Interviewer: The starting design is an antibody Fv against the CBM21 domain of rabbit protein phosphatase 1 regulatory subunit 3A.

Target: QLQVQKAMLESTEYVPGSTSMKGIIRVLNISFEKLVYVRMSLDDWQTHYDILAEYVPNSCDGETDQFSFKISLVPPYQKDGSKVEFCIRYETSVGTFWSNNNGTNYTLV

Starting design: VH: QVQLQQSGPRLVRPSQTLSLTCAISGDSITTSLGYWSWIRQSPSRGLEWLGRTYYRDGWTNDYAVSVKSRITVNPDTSRNQFTLQLNSVTPEDTALYYCARNLISYNSLFFGYWGQGTLVTVSS VL: QSALTQPASVSGSPGQSITISCTGTSSDIGGYNFVTWYQQHPDKAPKVLLYYVSERPSGVSSRFSGSKSGNTASLTISGLQAEDQADYHCSSYAISEPDVFGGGTKLTVL

Modelled complex:
């Protein structure tokens, strides 16, 4: 997945009692300048939000880098039956890539 | 070195269209990761982002809500420049207008290159 | 559209340290570390002083430092010099918006 999409969701954490979900994105180190963000929707893609990820210090292993992001799950975003869908956008000097869950968006319900 | 050179009229009458041009040297308007913006500055509002154009899988424009109904930002690849058109101007549009290009570091976007500025006065 | 709040003016004497604040919300400064400070001398375009809260571009004096706590970012200028007299602008990433700016702060060196 990483070699094809150039970026992947590596882990997520949603702690019970927490108002946010955290995630780690791993990207291929294919350019010096990188822009990594998450595009998410709470309303079946009627609208969307772009959330910039932050570089994780000292995460470079020569071939990959890690970026972290945080999504807030507090009202007014919370409602019965609400779901959060998101994709990863990875922009570089050599190309622009979307990363998803094997052809579908990542989902939290 | 990226350099931005502005041109255009400095006096515009109310209800007419403000039109400014930003010529780019040292980089292509279609460069990866580039965003090409117009920003204005006035004593009453400070710095105010107006809009941008950028190329990824095609051209995209984003505009500030405050001017969205009146603004157009047009890229011109053959001349390596982009223009601001702001329709139906009023004296409240009197400001110092800048074009700007981003830099990216630590996934942070900020305006690293600015044009020289054009003071546009909207007056009868 | 969120606006960032800066004091309209601050002043200090040569050699002193001064701090300029920039206050936003949890949707911008409080939620992310994408804060930028610009210095602007009269009749000049803004110039980047700090980005990502505290990172200094090459050529910017170490007298300029940045921090944030909660929804407030701070620019500190130590060893104040006459040439520091300028306008200072903060900006931040905000969710679903391009950069938003503060109203600017005029620094007078006494």
């Amino acid at each position: 997945q990483l070699q094809v999409q150039k970026a992947m969701l590596e882990s997520t954490e949603y702690v019970p009692g927490s108002t946010s979900m955290k995630g780690i994105i791993r990207v291929l180190n294919i350019s010096f300048e990188k822009l990594v963000y998450v595009r998410m929707s709470l309303d079946d893609w009627q609208t969307h939000y772009d959330i910039l990820a932050e570089y994780v210090p000292n995460s470079c292993d020569g071939e990959t880098d890690q970026f972290s992001f945080k999504i807030s799950l507090v009202p007014p975003y919370q409602k019965d039956g609400s779901k959060v869908e998101f994709c990863i956008r990875y922009e570089t000097s050599v190309g622009t890539f979307w990363s998803n869950n094997n052809g579908t968006n990542y989902t939290l319900v | 070195q990226v350099q931005l050179q502005q041109s255009g009229p400095r006096l515009v009458r109310p209800s007419q269209t403000l039109s400014l041009t930003c010529a780019i040297s040292g980089d292509s308007i279609t460069t990866s990761l580039g965003y090409w913006s117009w920003i204005r500055q006035s004593p009453s509002r400070g710095l105010e982002w107006l809009g941008r154009t950028y190329y990824r899988d095609g051209w995209t424009n984003d505009y500030a809500v405050s001017v969205k109904s009146r603004i157009t930002v047009n890229p011109d690849t053959s001349r390596n420049q982009f223009t601001l058109q702001l329709n139906s101007v009023t004296p409240e549009d009197t400001a110092l207008y800048y074009c700007a290009r981003n830099l990216i570091s630590y996934n942070s976007l900020f305006f690293g290159y600015w044009g020289q500025g054009t003071l546009v006065t909207v007056s009868s | 559209q969120s606006a960032l709040t800066q004091p309209a003016s601050v002043s200090g004497s040569p050699g002193q340290s001064i701090t300029i604040s920039c206050t936003g919300t949890s949707s911008d400064i409080g939620g992310y570390n994408f804060v930028t400070w610009y210095q602007q001398h009269p009749d000049k375009a803004p110039k980047v002083l700090l980005y990502y809260v505290s990172e200094r571009p090459s050529g910017v004096s170490s007298r300029f430092s940045g921090s944030k706590s909660g929804n407030t970012a701070s620019l500190t200028i130590s060893g104040l010099q006459a040439e520091d007299q300028a306008d200072y602008h903060c900006s931040s990433y905000a969710i679903s918006e391009p950069d938003v700016f503060g109203g600017g702060t005029k620094l007078t060196v006494l």

How does it sit?

Designer: All structures and binding changes here are computed, not measured. H: and L: mark the heavy and light chains, each numbered sequentially; target residues have no prefix.

The heavy chain gathers around Leu35, with H:Leu33 lying against Glu33, Glu91 and Thr92, and H:Arg56 forming a salt bridge to Glu91. The light chain covers Leu52 and hydrogen-bonds to Glu54.

Interviewer: H:Asp57 forms a salt bridge with Arg89, and L:Phe34 rests on Leu52 and Glu54. Is H:D57H + L:F34Y a good or bad idea for binding?

Designer: A bad idea; predicted binding drops sharply. The histidine hydrogen-bonds to Arg39, the tyrosine to Glu54, and the pose shifts. Lost packing on Leu52 and Leu35 may outweigh those bonds.

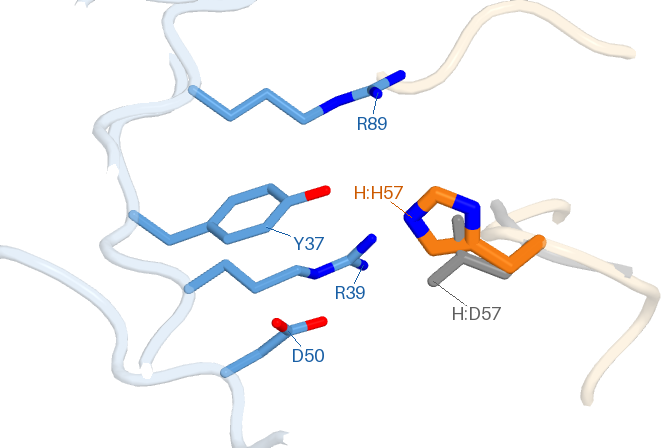
H:D57H, with the old binder overlaid on the new pose, shows the old side chain in gray, the new in orange, and target residues Tyr37, Arg39, Asp50 and Arg89 in blue. These views use one predicted model apiece and draw its polar contacts as dashes; the description keeps to bonds found in a majority of the models.

Interviewer: L:Tyr52 hydrogen-bonds to Glu54, and L:Tyr93 to the backbone of Asp50 and Leu52. Does L:Y52N + L:Y93W improve, impair or maintain binding?

Designer: It is predicted to impair it greatly. The asparagine has no stable contact, and the tryptophan only leans on Leu52. Losing both tyrosines' hydrogen bonds is the likely cost.

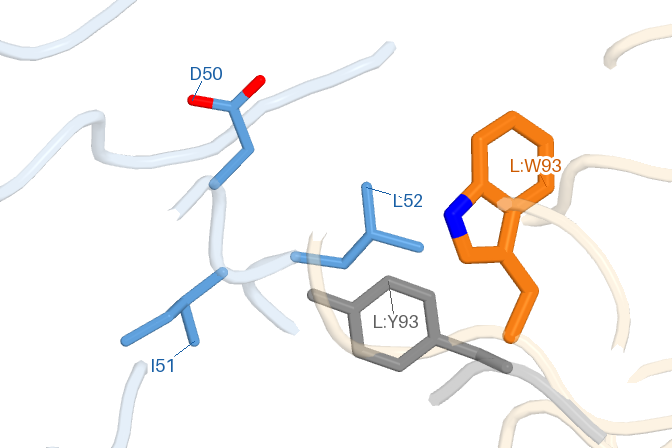
L:Y93W is shown with Asp50, Ile51 and Leu52.

Interviewer: Neither H:Tyr106 nor L:Ser27 consistently touches the target. Does H:Y106R + L:S27M improve binding?

Designer: Yes, in the prediction, and this becomes the current lead. The methionine reaches Ser72, while the arginine has no lasting contact. H:Tyr35 trades Leu35 for hydrogen bonds to Arg89 and Glu91, and H:Asp57 loses its salt bridge. The new contacts may help, but neither mutation can take sole credit.

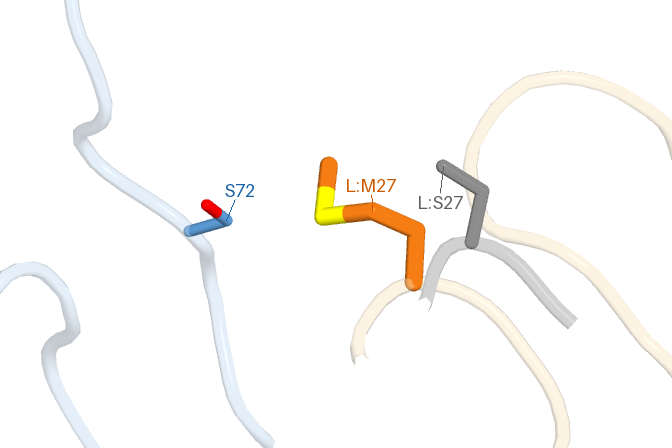
L:S27M is shown with Ser72.

Interviewer: H:Leu33 now touches Glu33, Leu35 and Glu91 through Ser93, H:Arg56 pairs with Glu91, and L:Tyr93 keeps its backbone bonds. Does H:L33K + H:R56S + L:Y93F give the target a stronger partner?

Designer: No, a weaker one is predicted. The lysine misses Thr92 and Ser93, the serine hydrogen-bonds to Glu91 and Thr96 without a salt bridge, and the phenylalanine packs but lacks the bonding hydroxyl. Any of these losses could matter.

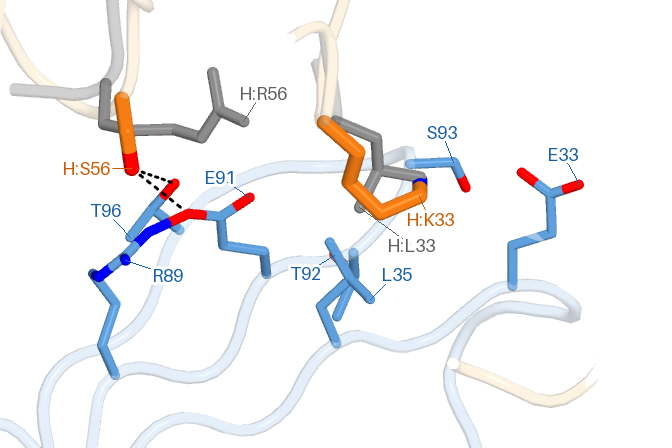
H:L33K + H:R56S is shown with Glu33, Leu35, Glu91, Thr92, Ser93 and Thr96.

Interviewer: H:Asn107 touches Phe67 and bonds to the Ala53 backbone, L:Met27 meets Ser72, and L:Glu97 has no regular partner. How would H:N107S + L:M27S + L:E97S change engagement?

Designer: Modelled engagement is about unchanged, so the current lead stays. H:Ser107 bonds to the Tyr55 backbone and L:Ser27 to Tyr77, perhaps replacing what is lost. L:Ser97 stays clear.

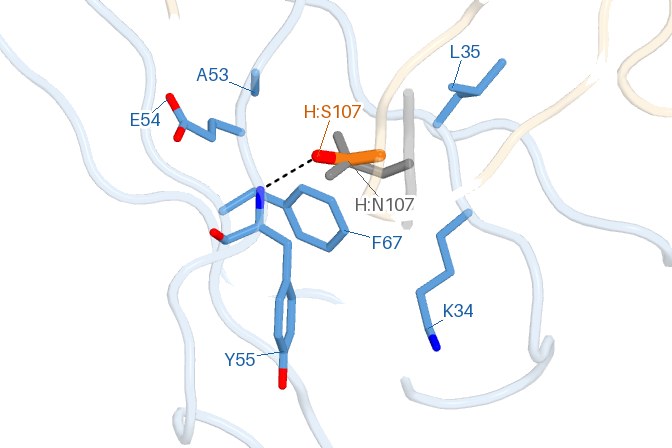
H:N107S is shown with Ala53, Glu54, Tyr55 and Phe67.

Interviewer: H:T31K + H:R106Y + L:M27S replaces two residues without stable contacts and the methionine on Ser72. Good idea or bad?

Designer: Bad; computed binding falls steeply. The tyrosine meets Tyr55, but the lysine and serine hold nothing, the pose shifts, and H:Tyr35 loses Arg89. Undoing the current lead's two mutations probably contributes, and the lysine may too.

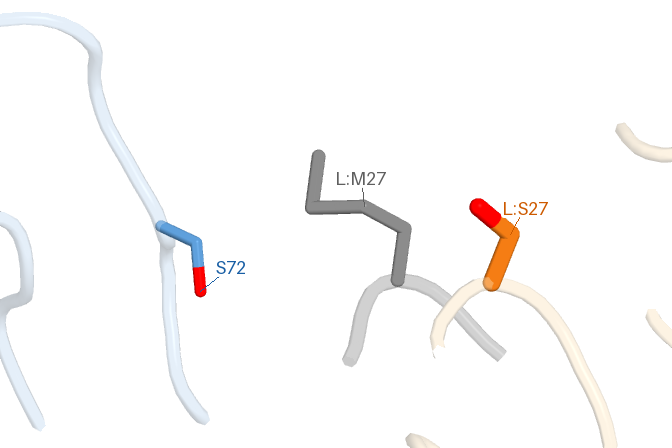
L:M27S is shown with Ser72.

Interviewer: H:Leu33 spans the patch around Glu91, and L:Tyr52 bonds to Glu54. What is your estimate for H:L33T + L:Y52G?

Designer: It is expected to impair binding. The threonine only grazes Thr92 and Ser93, and the glycine loses Glu54. Both seem too small to reach their partners.

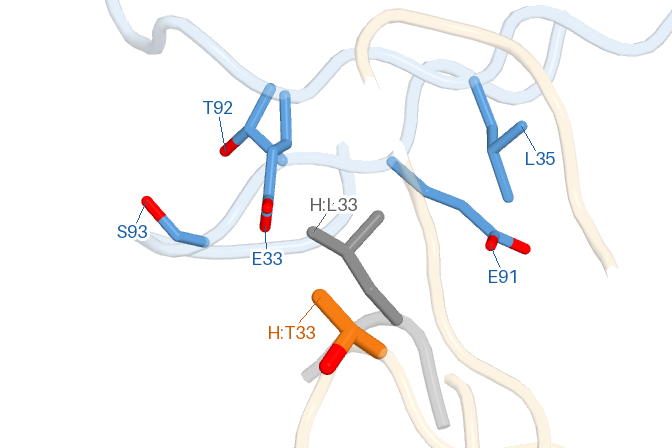
H:L33T is shown with Glu33, Leu35, Glu91, Thr92 and Ser93.

Interviewer: H:Thr60 brushes Arg39, H:Asn107 holds Ala53 and Phe67, and L:Pro57 makes no lasting contact. Does H:T60S + H:N107S + L:P57L improve binding?

Designer: Yes, as modelled, making it the current lead. Of the three, only H:Ser107 engages, lying against Glu54 and bonding to the Tyr55 backbone. Nearby, H:Leu109 gains Leu52. A smaller residue may let the loop settle, though the same serine gave no net gain alongside different mutations.

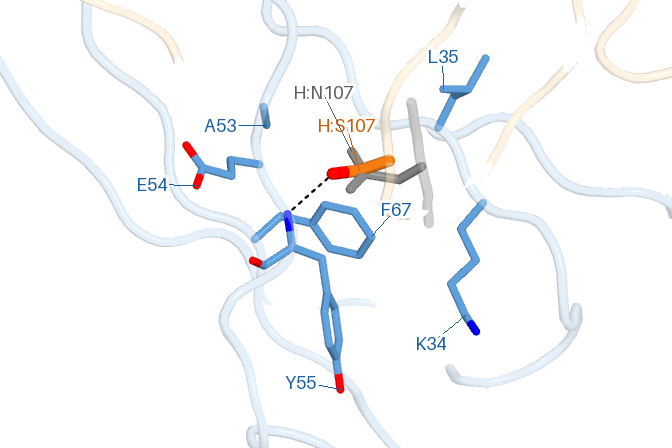
H:N107S is shown with Lys34, Leu35, Ala53, Glu54, Tyr55 and Phe67.

Interviewer: H:Asp57 skims Thr96, L:Met27 rests on Ser72 and Tyr77, and L:Ser96 grazes Tyr77. Does H:D57S + L:M27S + L:S96I make a stronger partner?

Designer: No, a roughly equivalent one by prediction, and it is not kept. H:Ser57 still skims Thr96. The isoleucine gains Tyr49 while the methionine's contacts vanish, so the two effects may cancel.

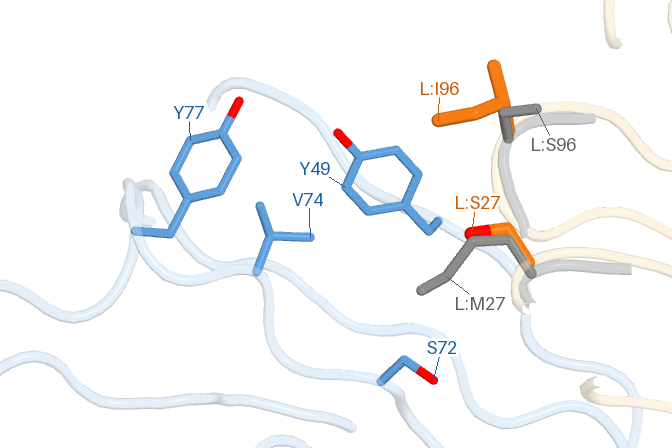
L:M27S + L:S96I is shown with Tyr49, Ser72, Val74 and Tyr77.

Interviewer: H:Gly34 has no stable contact, and L:Ser96 just reaches Tyr77. How would H:G34A + L:S96I change engagement?

Designer: It slightly strengthens predicted engagement and becomes the current lead. The isoleucine lies against Tyr49 and Tyr77, L:Met27 moves from Ser72 to Leu73 and Val74, and the L:Ser26 backbone bonds to Ser72. Fuller cover of this hydrophobic patch plausibly helps, although the alanine could act indirectly.

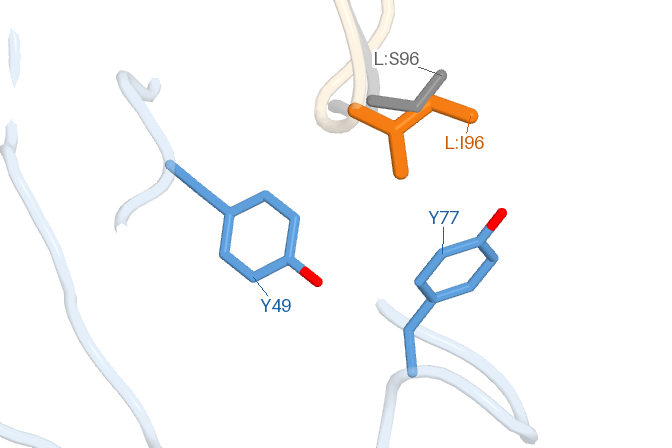
L:S96I is shown with Tyr49 and Tyr77.

Interviewer: H:R106Y + L:M27S + L:I96S changes the noncontacting arginine and both side chains on that patch. Good idea or bad?

Designer: Bad; expected binding drops. L:Ser27 loses contact, L:Ser96 merely brushes Tyr77, and the tyrosine hardly reaches Lys34 and Tyr55. Small polar residues probably leave the patch uncovered.

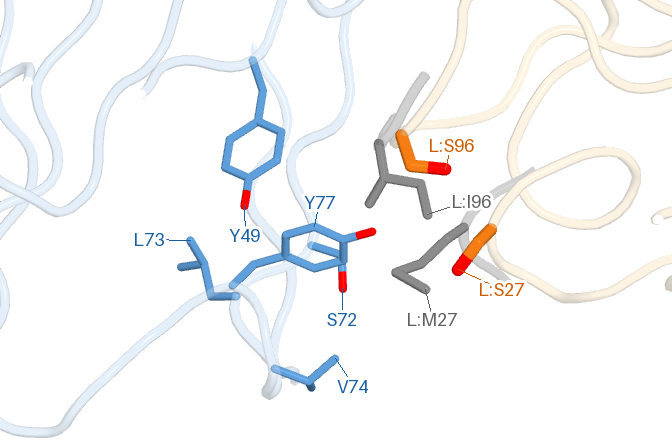
L:M27S + L:I96S is shown with Tyr49, Leu73, Val74 and Tyr77.

Interviewer: H:Asp57 grazes Thr96, H:Ser107 holds Glu54 and Tyr55, and L:Asn33 bonds to Glu54. Would H:D57Y + H:S107F + L:N33Y improve, impair or maintain binding?

Designer: The prediction is a large impairment. H:Tyr57 finds no partner, while L:Tyr33 keeps Glu54 through packing and a backbone bond. The phenylalanine touches Lys34, Tyr55 and Phe67 but loses the serine's hydrogen bond. Added bulk may disturb the fit, since H:Leu109 leaves Leu52 and L:Met27 leaves Leu73.

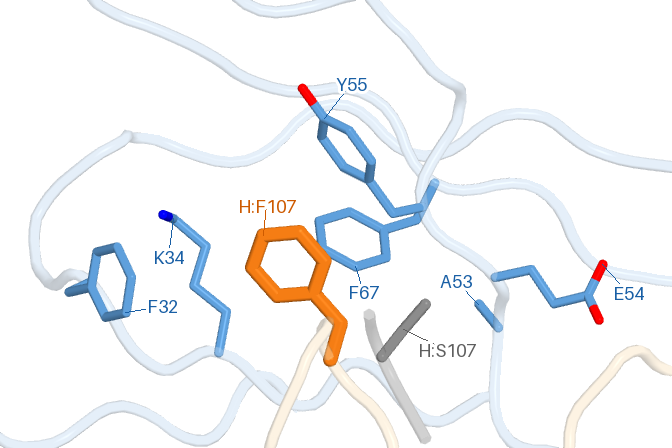
H:S107F is shown with Lys34, Glu54, Tyr55 and Phe67.

Interviewer: H:Leu33 covers Glu33, Leu35, Glu91 and Thr92, L:Tyr32 bonds to the Lys70 and Ser72 backbone, and L:Ile95 touches Ile51 and Leu73. Does H:L33N + L:Y32N + L:I95L improve binding?

Designer: No, it makes computed binding worse. H:Asn33 keeps only Glu33, through a hydrogen bond, and L:Asn32 just grazes Glu54. L:Leu95 still packs, against Tyr49, Ile51 and Tyr77, so the asparagines are the likelier cause.

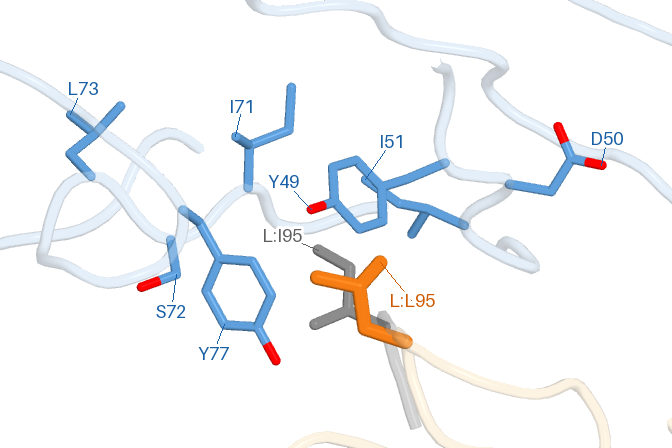
L:I95L is shown with Tyr49, Ile51, Leu73 and Tyr77.

Interviewer: H:Phe110 and L:Glu97 lack stable contacts, while L:Met27 covers Leu73, Val74 and Tyr77. Does H:F110Y + L:M27S + L:E97S make a stronger partner than the current lead?

Designer: No, a far weaker one in the prediction. None of the new residues engages, H:Ser32 loses Ser93, and H:Leu33 loses Leu35. Removing the methionine may contribute, but its contacts alone do not explain so large a drop.

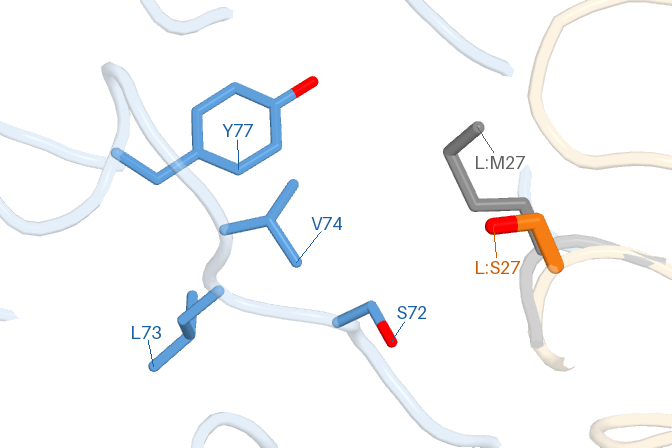
L:M27S is shown with Ser72, Leu73, Val74 and Tyr77.

Interviewer: Which design comes out best overall?

Designer: The one carrying H:G34A + H:T60S + H:Y106R + H:N107S + L:S27M + L:P57L + L:S96I. It is predicted to bind far better than the start, with a confidently modelled interface.

Final design: VH: QVQLQQSGPRLVRPSQTLSLTCAISGDSITTSLAYWSWIRQSPSRGLEWLGRTYYRDGWSNDYAVSVKSRITVNPDTSRNQFTLQLNSVTPEDTALYYCARNLISRSSLFFGYWGQGTLVTVSS VL: QSALTQPASVSGSPGQSITISCTGTSMDIGGYNFVTWYQQHPDKAPKVLLYYVSERLSGVSSRFSGSKSGNTASLTISGLQAEDQADYHCSSYAIIEPDVFGGGTKLTVL

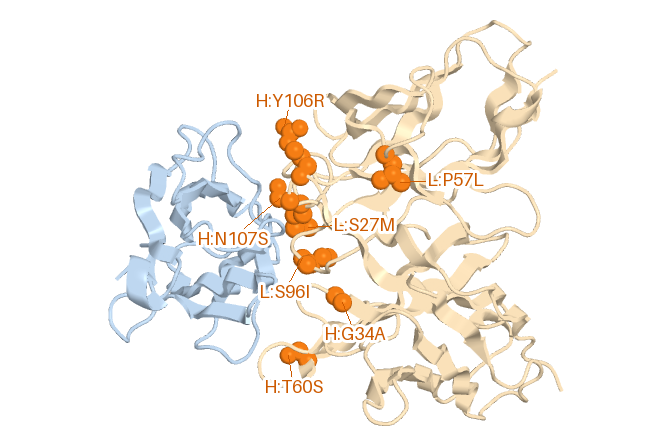
The final complex shows the target in pale blue and the binder in pale orange, with side chains that differ from the start as orange spheres.

Interviewer: What does this target want from a binder?

Designer: The predictions favor hydrophobic side chains in three places: H:Leu33, H:Ile104 and H:Leu109 around Leu35; L:Phe34 on Leu52; and L:Met27, L:Ile95 and L:Ile96 across Tyr49, Ile51, Leu73, Val74 and Tyr77.

Around these, they favor specific polar partners: H:Arg56 and H:Tyr35 for Glu91, L:Asn33 and L:Tyr52 for Glu54, and L:Tyr32, L:Tyr93 and a small H:Ser107 for the target's backbone.

Because the mutations come in groups, each position's role is an inference. Still, the predictions argue against polar replacements for H:Leu33, removing the light chain's hydrogen-bonding tyrosines, crowding the Glu54 region with extra aromatic rings, and shrinking both L:Met27 and L:Ile96 to serine.